Nanobody substitutions against a Ferroplasma acylphosphatase

The target is acylphosphatase from Ferroplasma.

Target sequence: MSTVKFVFHGTVQGIGFRAHVKKKAMELGIKGWVKNNQDGSVSAVFSGDEEMISIMDGYCRKIPLAELSSVESMPADDANFDSFEIIRD

Starting nanobody sequence: QVQLQESGGGLVQPGGSLRLSCAASGFNINYVWMNWVRQAPGEGREWVSSILGVDGNTYYADSVKGRFTIARDNVKNTLYLLMDSLKSDDTAVYYCARSVYFVRGRTGNFHSWGQGTQVTVSS

Predicted starting complex, target first:
Amino acid sequence: MSTVKFVFHGTVQGIGFRAHVKKKAMELGIKGWVKNNQDGSVSAVFSGDEEMISIMDGYCRKIPLAELSSVESMPADDANFDSFEIIRD
Amino acid sequence: QVQLQESGGGLVQPGGSLRLSCAASGFNINYVWMNWVRQAPGEGREWVSSILGVDGNTYYADSVKGRFTIARDNVKNTLYLLMDSLKSDDTAVYYCARSVYFVRGRTGNFHSWGQGTQVTVSS
Repeated sequence: MSTVKFVFHGTVQGIGFRAHVKKKAMELGIKGWVKNNQDGSVSAVFSGDEEMISIMDGYCRKIPLAELSSVESMPADDANFDSFEIIRD
Repeated sequence: QVQLQESGGGLVQPGGSLRLSCAASGFNINYVWMNWVRQAPGEGREWVSSILGVDGNTYYADSVKGRFTIARDNVKNTLYLLMDSLKSDDTAVYYCARSVYFVRGRTGNFHSWGQGTQVTVSS
């Protein structure tokens, strides 16, 4: 069980990115959240099995209509996540 | 028990080719990020290439792009680095490592390292 934070930069807002992320996270049993940032990037926290997080990382890089310029990733503190949520402001 | 064992290094002339192998046991290389990293004498570690096998996501450092190819064989659970057009600057010990996530240019998020294989490019 690991928790990793991601920040996706590029063309990632207004294209259904967060909806794709939520659907895949639920399929993989990943908990956490995804959110649009004011600077145009998307942040996410994924908590789950290490292999599922690796698969999720790869999936995010191939989301339709997304054009990633960079991805930041770092370990994050565990929190008690019961679900995977889209956070709106 | 997770283990990684590199092989295939050696002495080659500039312009030559080598294929490095990384035999993995204790886990399936297809479902995690697998990475090649090199370290030249007196230098820090330099990220070379990464692959997530299940998606076919591959990435290369600018210094090797177009010359090196990362690949894997899921049946043999083995990672490869195919190196063409080798230059003296490619001289280093090459390591494979696994990681949960990928960050271009970084090696601090890797765990489960092999012992390394020496590549020497000289005339």

None of these nanobodies has been made or tested, so every structure and binding effect here is a computed prediction.

Round 1 changes the binder's aspartate 55, in the CDR2 loop, to alanine. In terms of predicted binding, this is a large step backward from the starting sequence. Asp55 hydrogen-bonds through its backbone to the target's Lys62, while the alanine variant has no reliable placement on the target. Alanine has the same backbone atoms, so that bond alone does not explain the loss. The start remains the parent sequence, the best design so far and the basis for the next substitution.

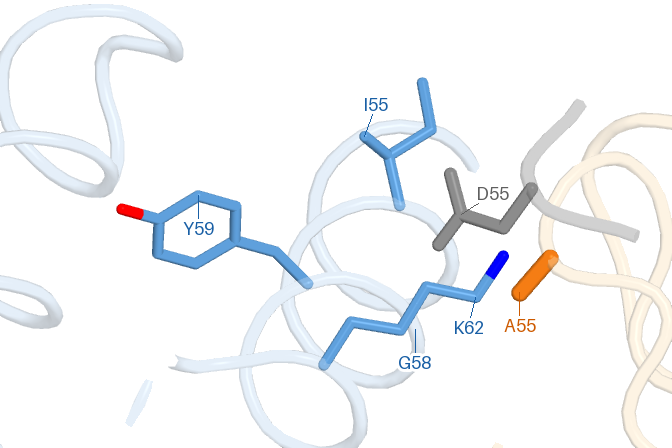
Aspartate 55 (gray) to alanine (orange), with the target's Ile55, Gly58, Tyr59 and Lys62 in blue. The close-ups each come from a single predicted structure, whose polar contacts are dashed; a bond that most other predictions lack is treated as absent in the text.

Round 2 changes tyrosine 101, in CDR3, to asparagine. With this substitution, contact with the target should weaken sharply. Tyr101 lies against Val4, Phe6, Ser73 and Met74 on the target's strands, and the variant cannot be positioned with confidence. A small polar amide is probably a poor cover for this largely hydrophobic patch.

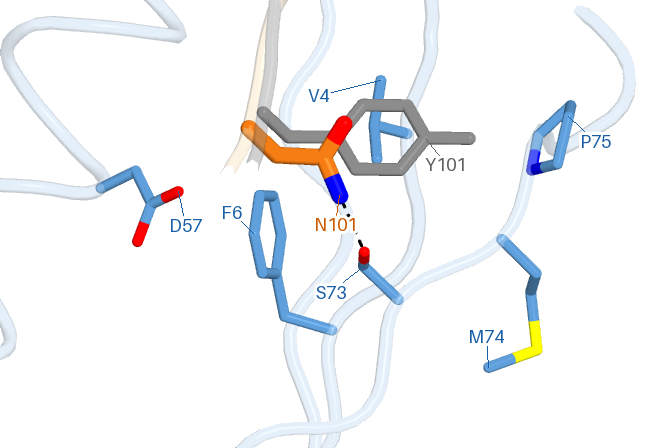
Tyrosine 101 to asparagine, beside the target's Val4, Phe6, Ser73 and Met74.

Round 3 takes leucine 52, in CDR2, to lysine. Binding-wise, the variant is predicted to be badly impaired. Leu52 rests on the target's Ser54, and with lysine no dependable complex emerges. The likely difficulty is fitting a longer, charged side chain against a helix, where it would have to shed water.

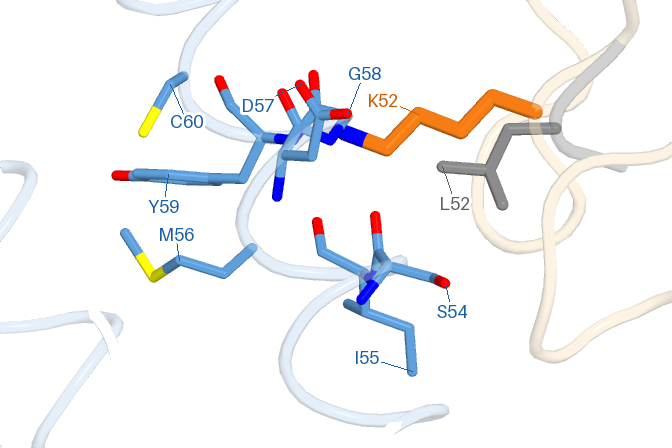
Leucine 52 to lysine, laid onto the parent's pose near the target's Ser54, Ile55 and Gly58.

Round 4 changes histidine 111, in CDR3, to aspartate. Compared with the parent sequence, this is predicted to enhance affinity. His111 only grazes the target's Glu50, and Asp111 puts a negative charge near that glutamate, which would normally be unfavorable. However, the binder's Arg98 now forms a salt bridge with Glu50, and this may outweigh the repulsion. Asp111 is carried forward.

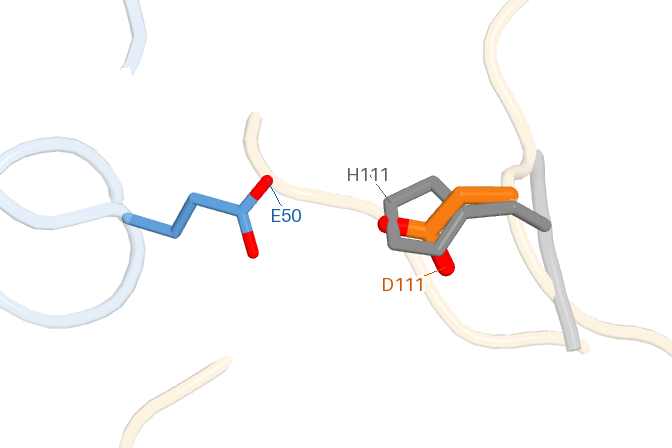
Histidine 111 to aspartate, next to the target's Glu50.

Round 5 changes the binder's tyrosine 101 to methionine. For modelled binding, this is a major setback from the parent sequence. The ring's contacts with the target's Val4, Phe6, Ser73 and Met74 give way to an uncertain binding mode. Methionine is hydrophobic but flexible, which suggests that this patch needs shape as well as greasiness.

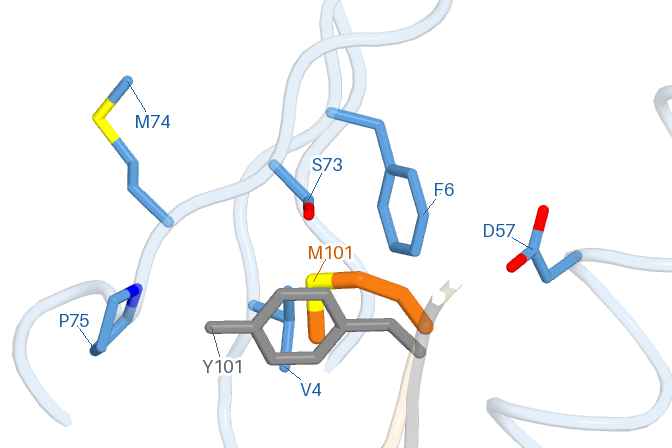
Tyrosine 101 to methionine, with the target's Val4, Phe6, Ser73 and Met74.

Round 6 changes valine 32, in CDR1, to leucine. When this substitution is applied, contact with the target should strengthen. Val32 touches the target's Glu51, whereas Leu32 reaches both Glu50 and Glu51. Glutamate has a nonpolar stem beneath its charged tip, and leucine's extra carbon plausibly covers more of that surface. Leu32 joins Asp111 in the parent sequence.

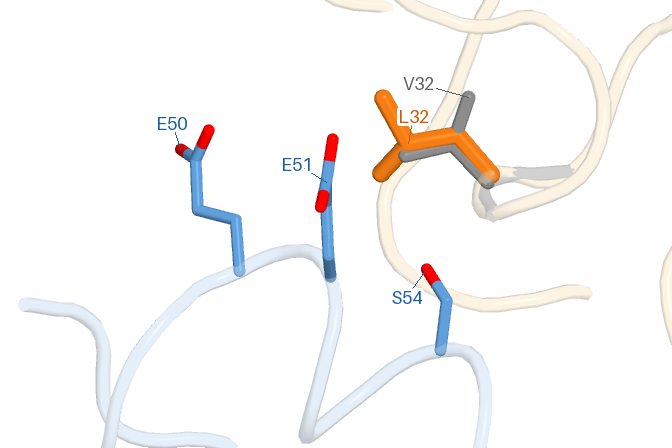
Valine 32 to leucine, beside the target's Glu50, Glu51 and Ser54.

Round 7 takes the binder's tyrosine 59, in CDR2, to arginine. The variant's predicted binding is severely impaired. The tyrosine just brushes the target's Arg61, and its replacement brings two positive charges together. The binder's Trp33 also loses its packing against the target's Asp57 and Arg61, and the binder's Asn57 loses its hydrogen bond to the target's Gly58 backbone. Repulsion at a marginal contact seems to unsettle its neighbors.

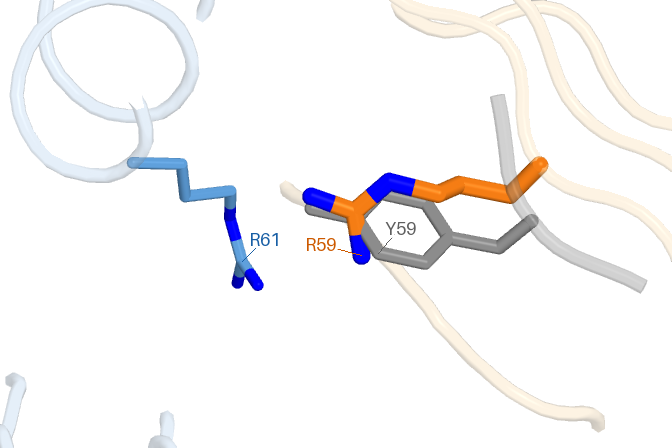
The binder's tyrosine 59 to arginine, near the target's Arg61.

Round 8 changes the binder's aspartate 55 to leucine, which is predicted to raise affinity over the parent sequence. Leu55 keeps the backbone hydrogen bond to the target's Lys62 and adds packing against its Ile55, Gly58 and Tyr59. The binder's Asn57 now leans on Gly58 too. Glycine leaves an open spot on the helix, here flanked by hydrophobic side chains, and leucine appears to have the bulk and chemistry to fill it. Leu55 is kept, along with Leu32 and Asp111.

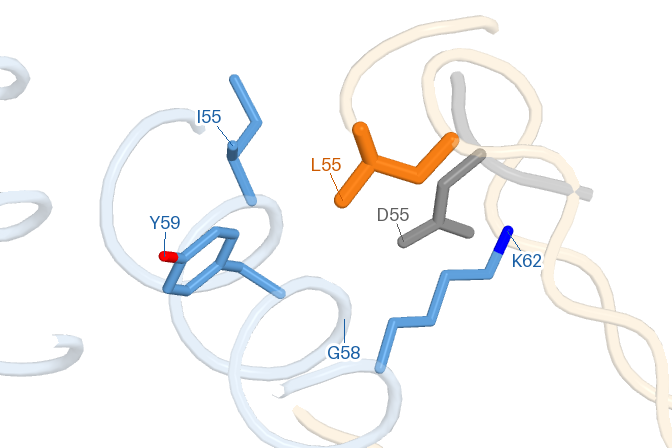
Aspartate 55 to leucine, with the target's Ile55, Gly58, Tyr59 and Lys62.

Round 9 changes the binder's tyrosine 101 to phenylalanine. In terms of predicted binding, this is neither a gain nor a loss. Phe101 retains the contacts with the target's Val4, Phe6, Ser73 and Met74 and also reaches Pro75. Tyrosine's hydroxyl therefore looks dispensable, but with no clear advantage to removing it, Tyr101 stays.

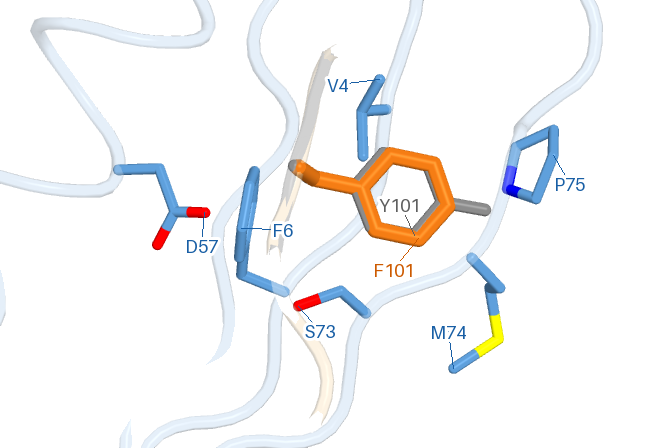
Tyrosine 101 to phenylalanine, among the target's Val4, Phe6, Ser73, Met74 and Pro75.

Round 10 changes the same tyrosine 101 to histidine. Here contact with the target should persist at about the same strength. His101 covers the same target residues as tyrosine and adds a hydrogen bond to Ser73. A smaller, more polar ring apparently serves, pointing to flat aromatic shape as the feature that matters. The parent sequence is unchanged.

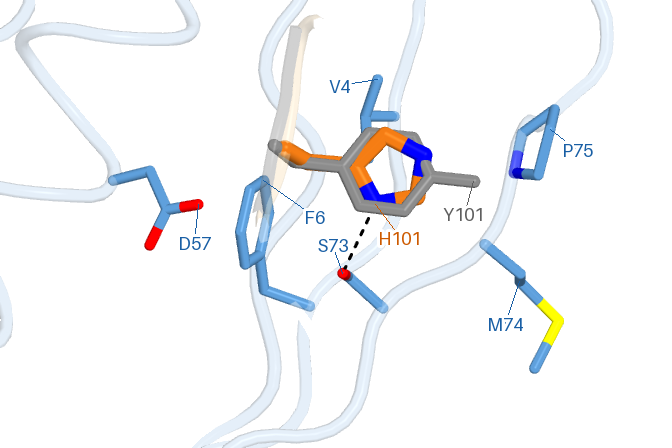
Tyrosine 101 to histidine, near the target's Val4, Phe6, Ser73 and Met74.

Round 11 takes the binder's tyrosine 101 to leucine. Binding-wise, this variant is expected to be much worse. Leu101 still meets the target's Val4 and Phe6 but no longer reaches Ser73 or Met74. The target's Glu50 also loses both its packing with the binder's Leu32 and its salt bridge with Arg98. New contacts from the binder's Trp33 and Asn57, to the target's Gly58 and Lys62 respectively, do not compensate. A branched side chain seems unable to span the patch as a ring does.

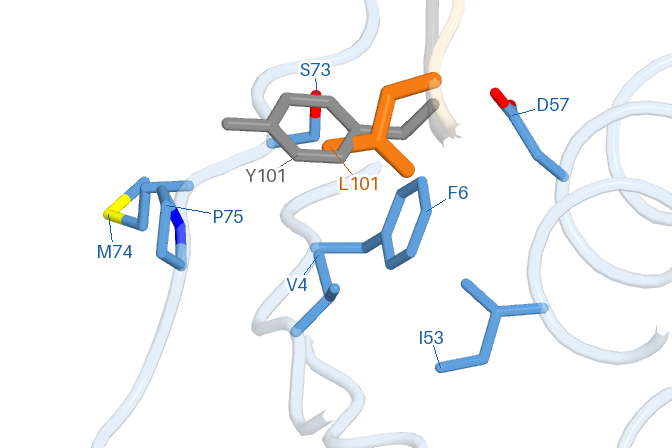
Tyrosine 101 to leucine, with the target's Val4, Phe6, Ile53, Ser73 and Met74.

Round 12 changes the binder's leucine 32 to asparagine. Compared with the parent sequence, this is predicted to reduce affinity greatly. Leu32 sits against the target's Glu50 and Glu51, while the variant finds no convincing arrangement. The two side chains are similar in size, so leucine's nonpolar character is probably what counts, even beside charged residues.

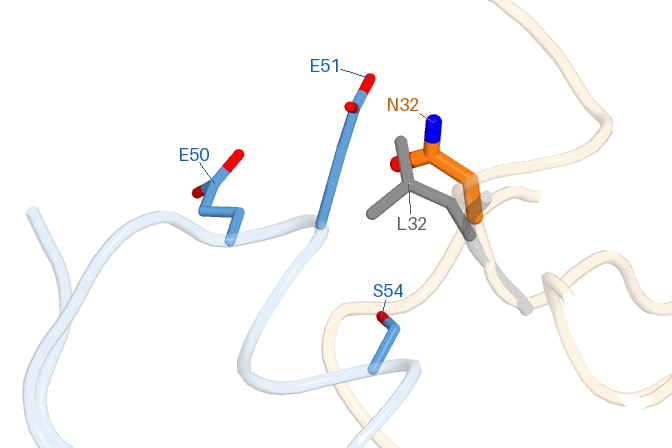
Leucine 32 to asparagine, overlaid on the parent's pose beside the target's Glu50, Glu51 and Ser54.

Round 13 changes the binder's leucine 52 to phenylalanine. In computed binding, this is a long step backward from the parent sequence. Leucine fits against the target's Ser54, but with phenylalanine the nanobody's position becomes uncertain. Since lysine also fares badly here, the site may have little room for anything larger than leucine, charged or not.

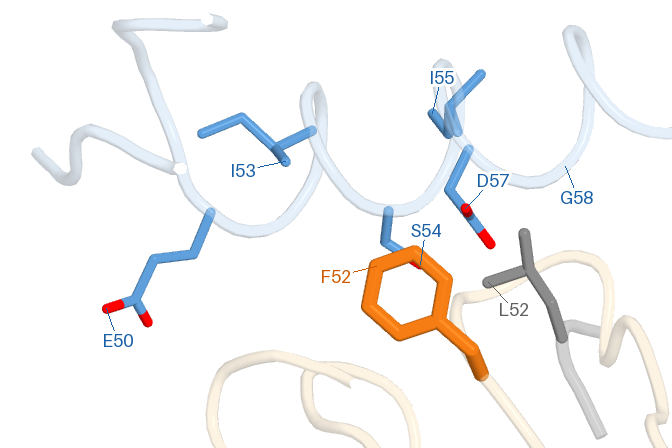
Leucine 52 to phenylalanine, near the target's Ile53, Ser54, Ile55 and Gly58.

Round 14 changes the binder's leucine 55 to lysine. With this substitution, the hold on the target should weaken considerably. Leu55 covers the target's Ile55, Gly58 and Tyr59 and bonds through its backbone to Lys62, whereas the variant yields no trustworthy complex. Lysine would put a positive charge on a hydrophobic surface and near Lys62, and either could account for the loss.

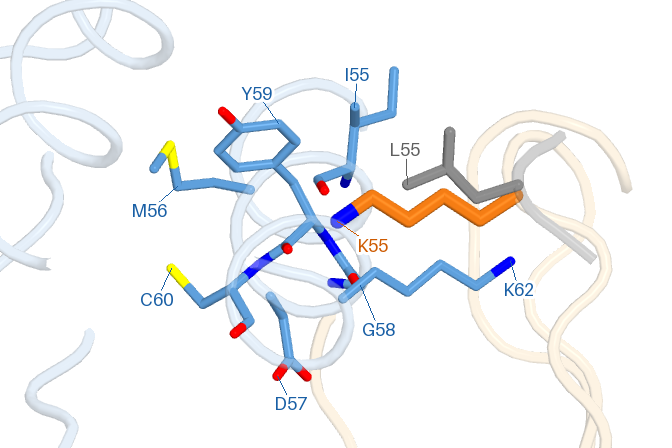
Leucine 55 to lysine, superimposed on the parent's pose with the target's Ile55, Gly58, Tyr59 and Lys62.

Round 15 takes tryptophan 33, in CDR1, to asparagine. The variant's modelled binding is heavily impaired. Trp33 spreads across the target's Ser54, Asp57 and Arg61 and hydrogen-bonds to Asp57, and without it the nanobody cannot be placed reliably. Asparagine can donate a hydrogen bond too, but it is presumably too small to bridge successive helical turns as the indole ring does.

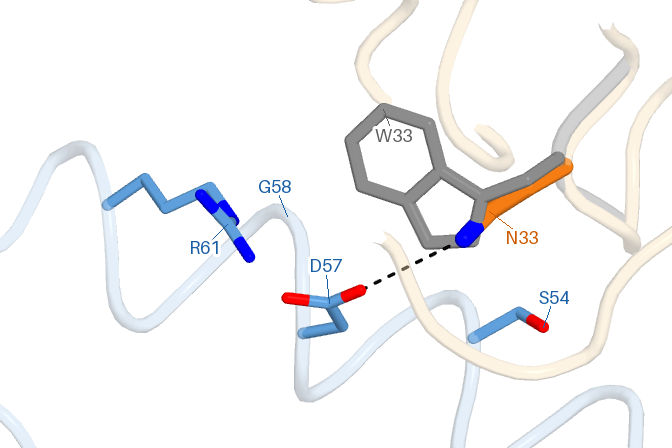
Tryptophan 33 to asparagine, beside the target's Ser54, Asp57, Gly58 and Arg61.

Round 16 changes asparagine 57, in CDR2, to tryptophan, which is predicted to lower affinity relative to the parent sequence. Like asparagine, Trp57 touches the target's Gly58 and hydrogen-bonds to its backbone, and it also lies against Lys62. However, the binder's Leu55 loses its packing with the target's Ile55 and Tyr59 and its backbone bond to Lys62. The bulky ring appears to make its contact at a neighbor's expense.

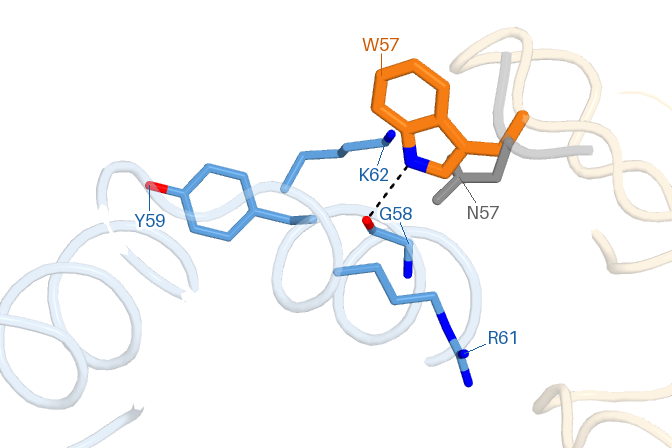
Asparagine 57 to tryptophan, with the target's Gly58, Tyr59, Arg61 and Lys62.

Round 17 changes the binder's asparagine 57 to leucine. In terms of predicted binding, this is about level with the parent sequence. Leu57 gives up the hydrogen bond to the target's Gly58 but packs against Gly58, Arg61 and Lys62, while the binder's Leu55 slips off the target's Ile55 and Tyr59. The gains and losses seem to cancel, and Asn57 stays.

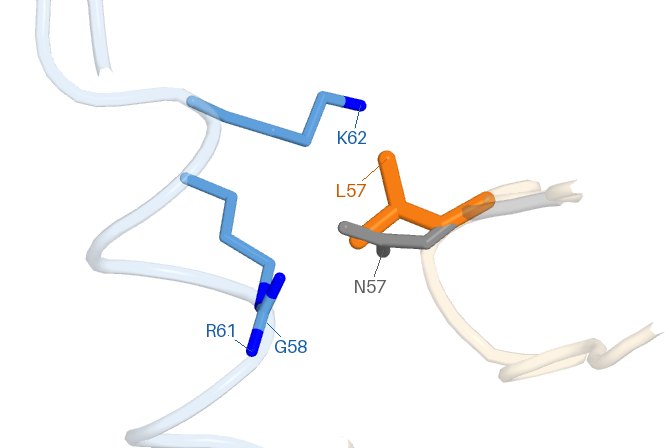
Asparagine 57 to leucine, near the target's Gly58, Arg61 and Lys62.

Round 18 changes the same asparagine 57 to arginine. When this is applied, contact with the target should weaken drastically. Asparagine's packing and hydrogen bond at the target's Gly58 give way to a poorly defined complex. Arginine would sit near the target's Arg61 and Lys62, so charge repulsion is a likely cause.

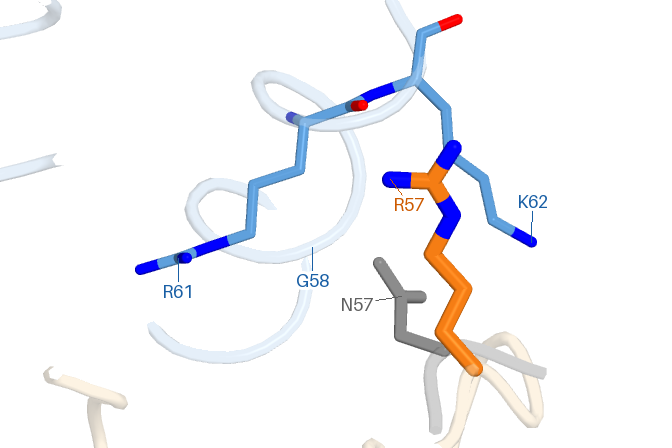
Asparagine 57 to arginine, laid onto the parent's pose beside the target's Gly58, Arg61 and Lys62.

Round 19 takes phenylalanine 102, in CDR3, to glutamine. Binding-wise, the variant is predicted to be far weaker. Phe102 hydrogen-bonds through its backbone to the target's Asp57 and Arg61 and rests against Arg61, while the variant has no settled position. Glutamine could make the same backbone bonds, which suggests that the ring matters, either for packing or for holding the loop in shape.

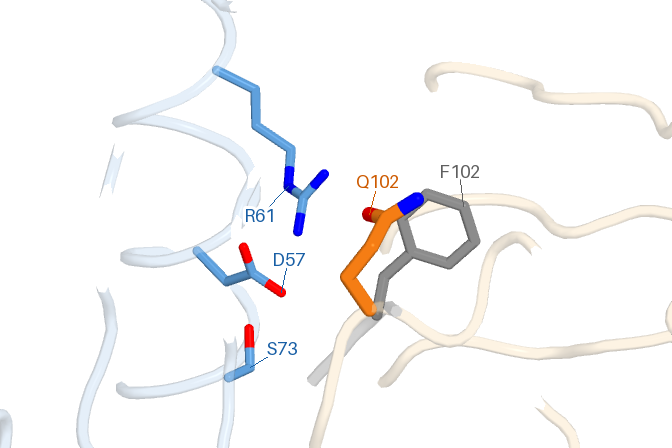
Phenylalanine 102 to glutamine, with the target's Asp57, Arg61 and Ser73.

The best design overall carries valine 32 to leucine, aspartate 55 to leucine and histidine 111 to aspartate. It is predicted to bind far better than the start, and its interface is modelled with confidence.

Final nanobody sequence: QVQLQESGGGLVQPGGSLRLSCAASGFNINYLWMNWVRQAPGEGREWVSSILGVLGNTYYADSVKGRFTIARDNVKNTLYLLMDSLKSDDTAVYYCARSVYFVRGRTGNFDSWGQGTQVTVSS

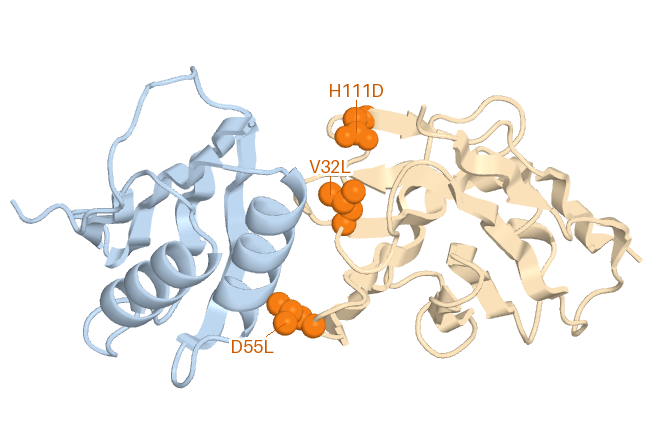
The whole final complex, with the target in pale blue, the binder in pale orange and the side chains that differ from the start as orange spheres.

On the target's strands, the predictions favor a flat aromatic ring at binder position 101, covering the target's Val4, Phe6, Ser73 and Met74. Tyrosine, phenylalanine and histidine do about equally well, while leucine, methionine and asparagine fall far short.

Along the target's helix, from Glu50 to Lys62, they favor hydrophobic side chains of well-matched size. On the binder, that means leucine at 32, 52 and 55, tryptophan at 33 and phenylalanine at 102. Position 57 accepts asparagine or leucine, but does less well with tryptophan. Aspartate is preferred to histidine at 111, perhaps because it lets the binder's Arg98 pair with the target's Glu50. The binder's Tyr31, Val100 and Val103 also touch the target in the final complex, though no round varies them.

The predictions argue against adding positive charge at binder positions 55, 57 or 59, close to the target's Arg61 and Lys62. They also argue against enlarging Leu52, and against trading the packing residues at 32, 33, 101 or 102 for polar amides.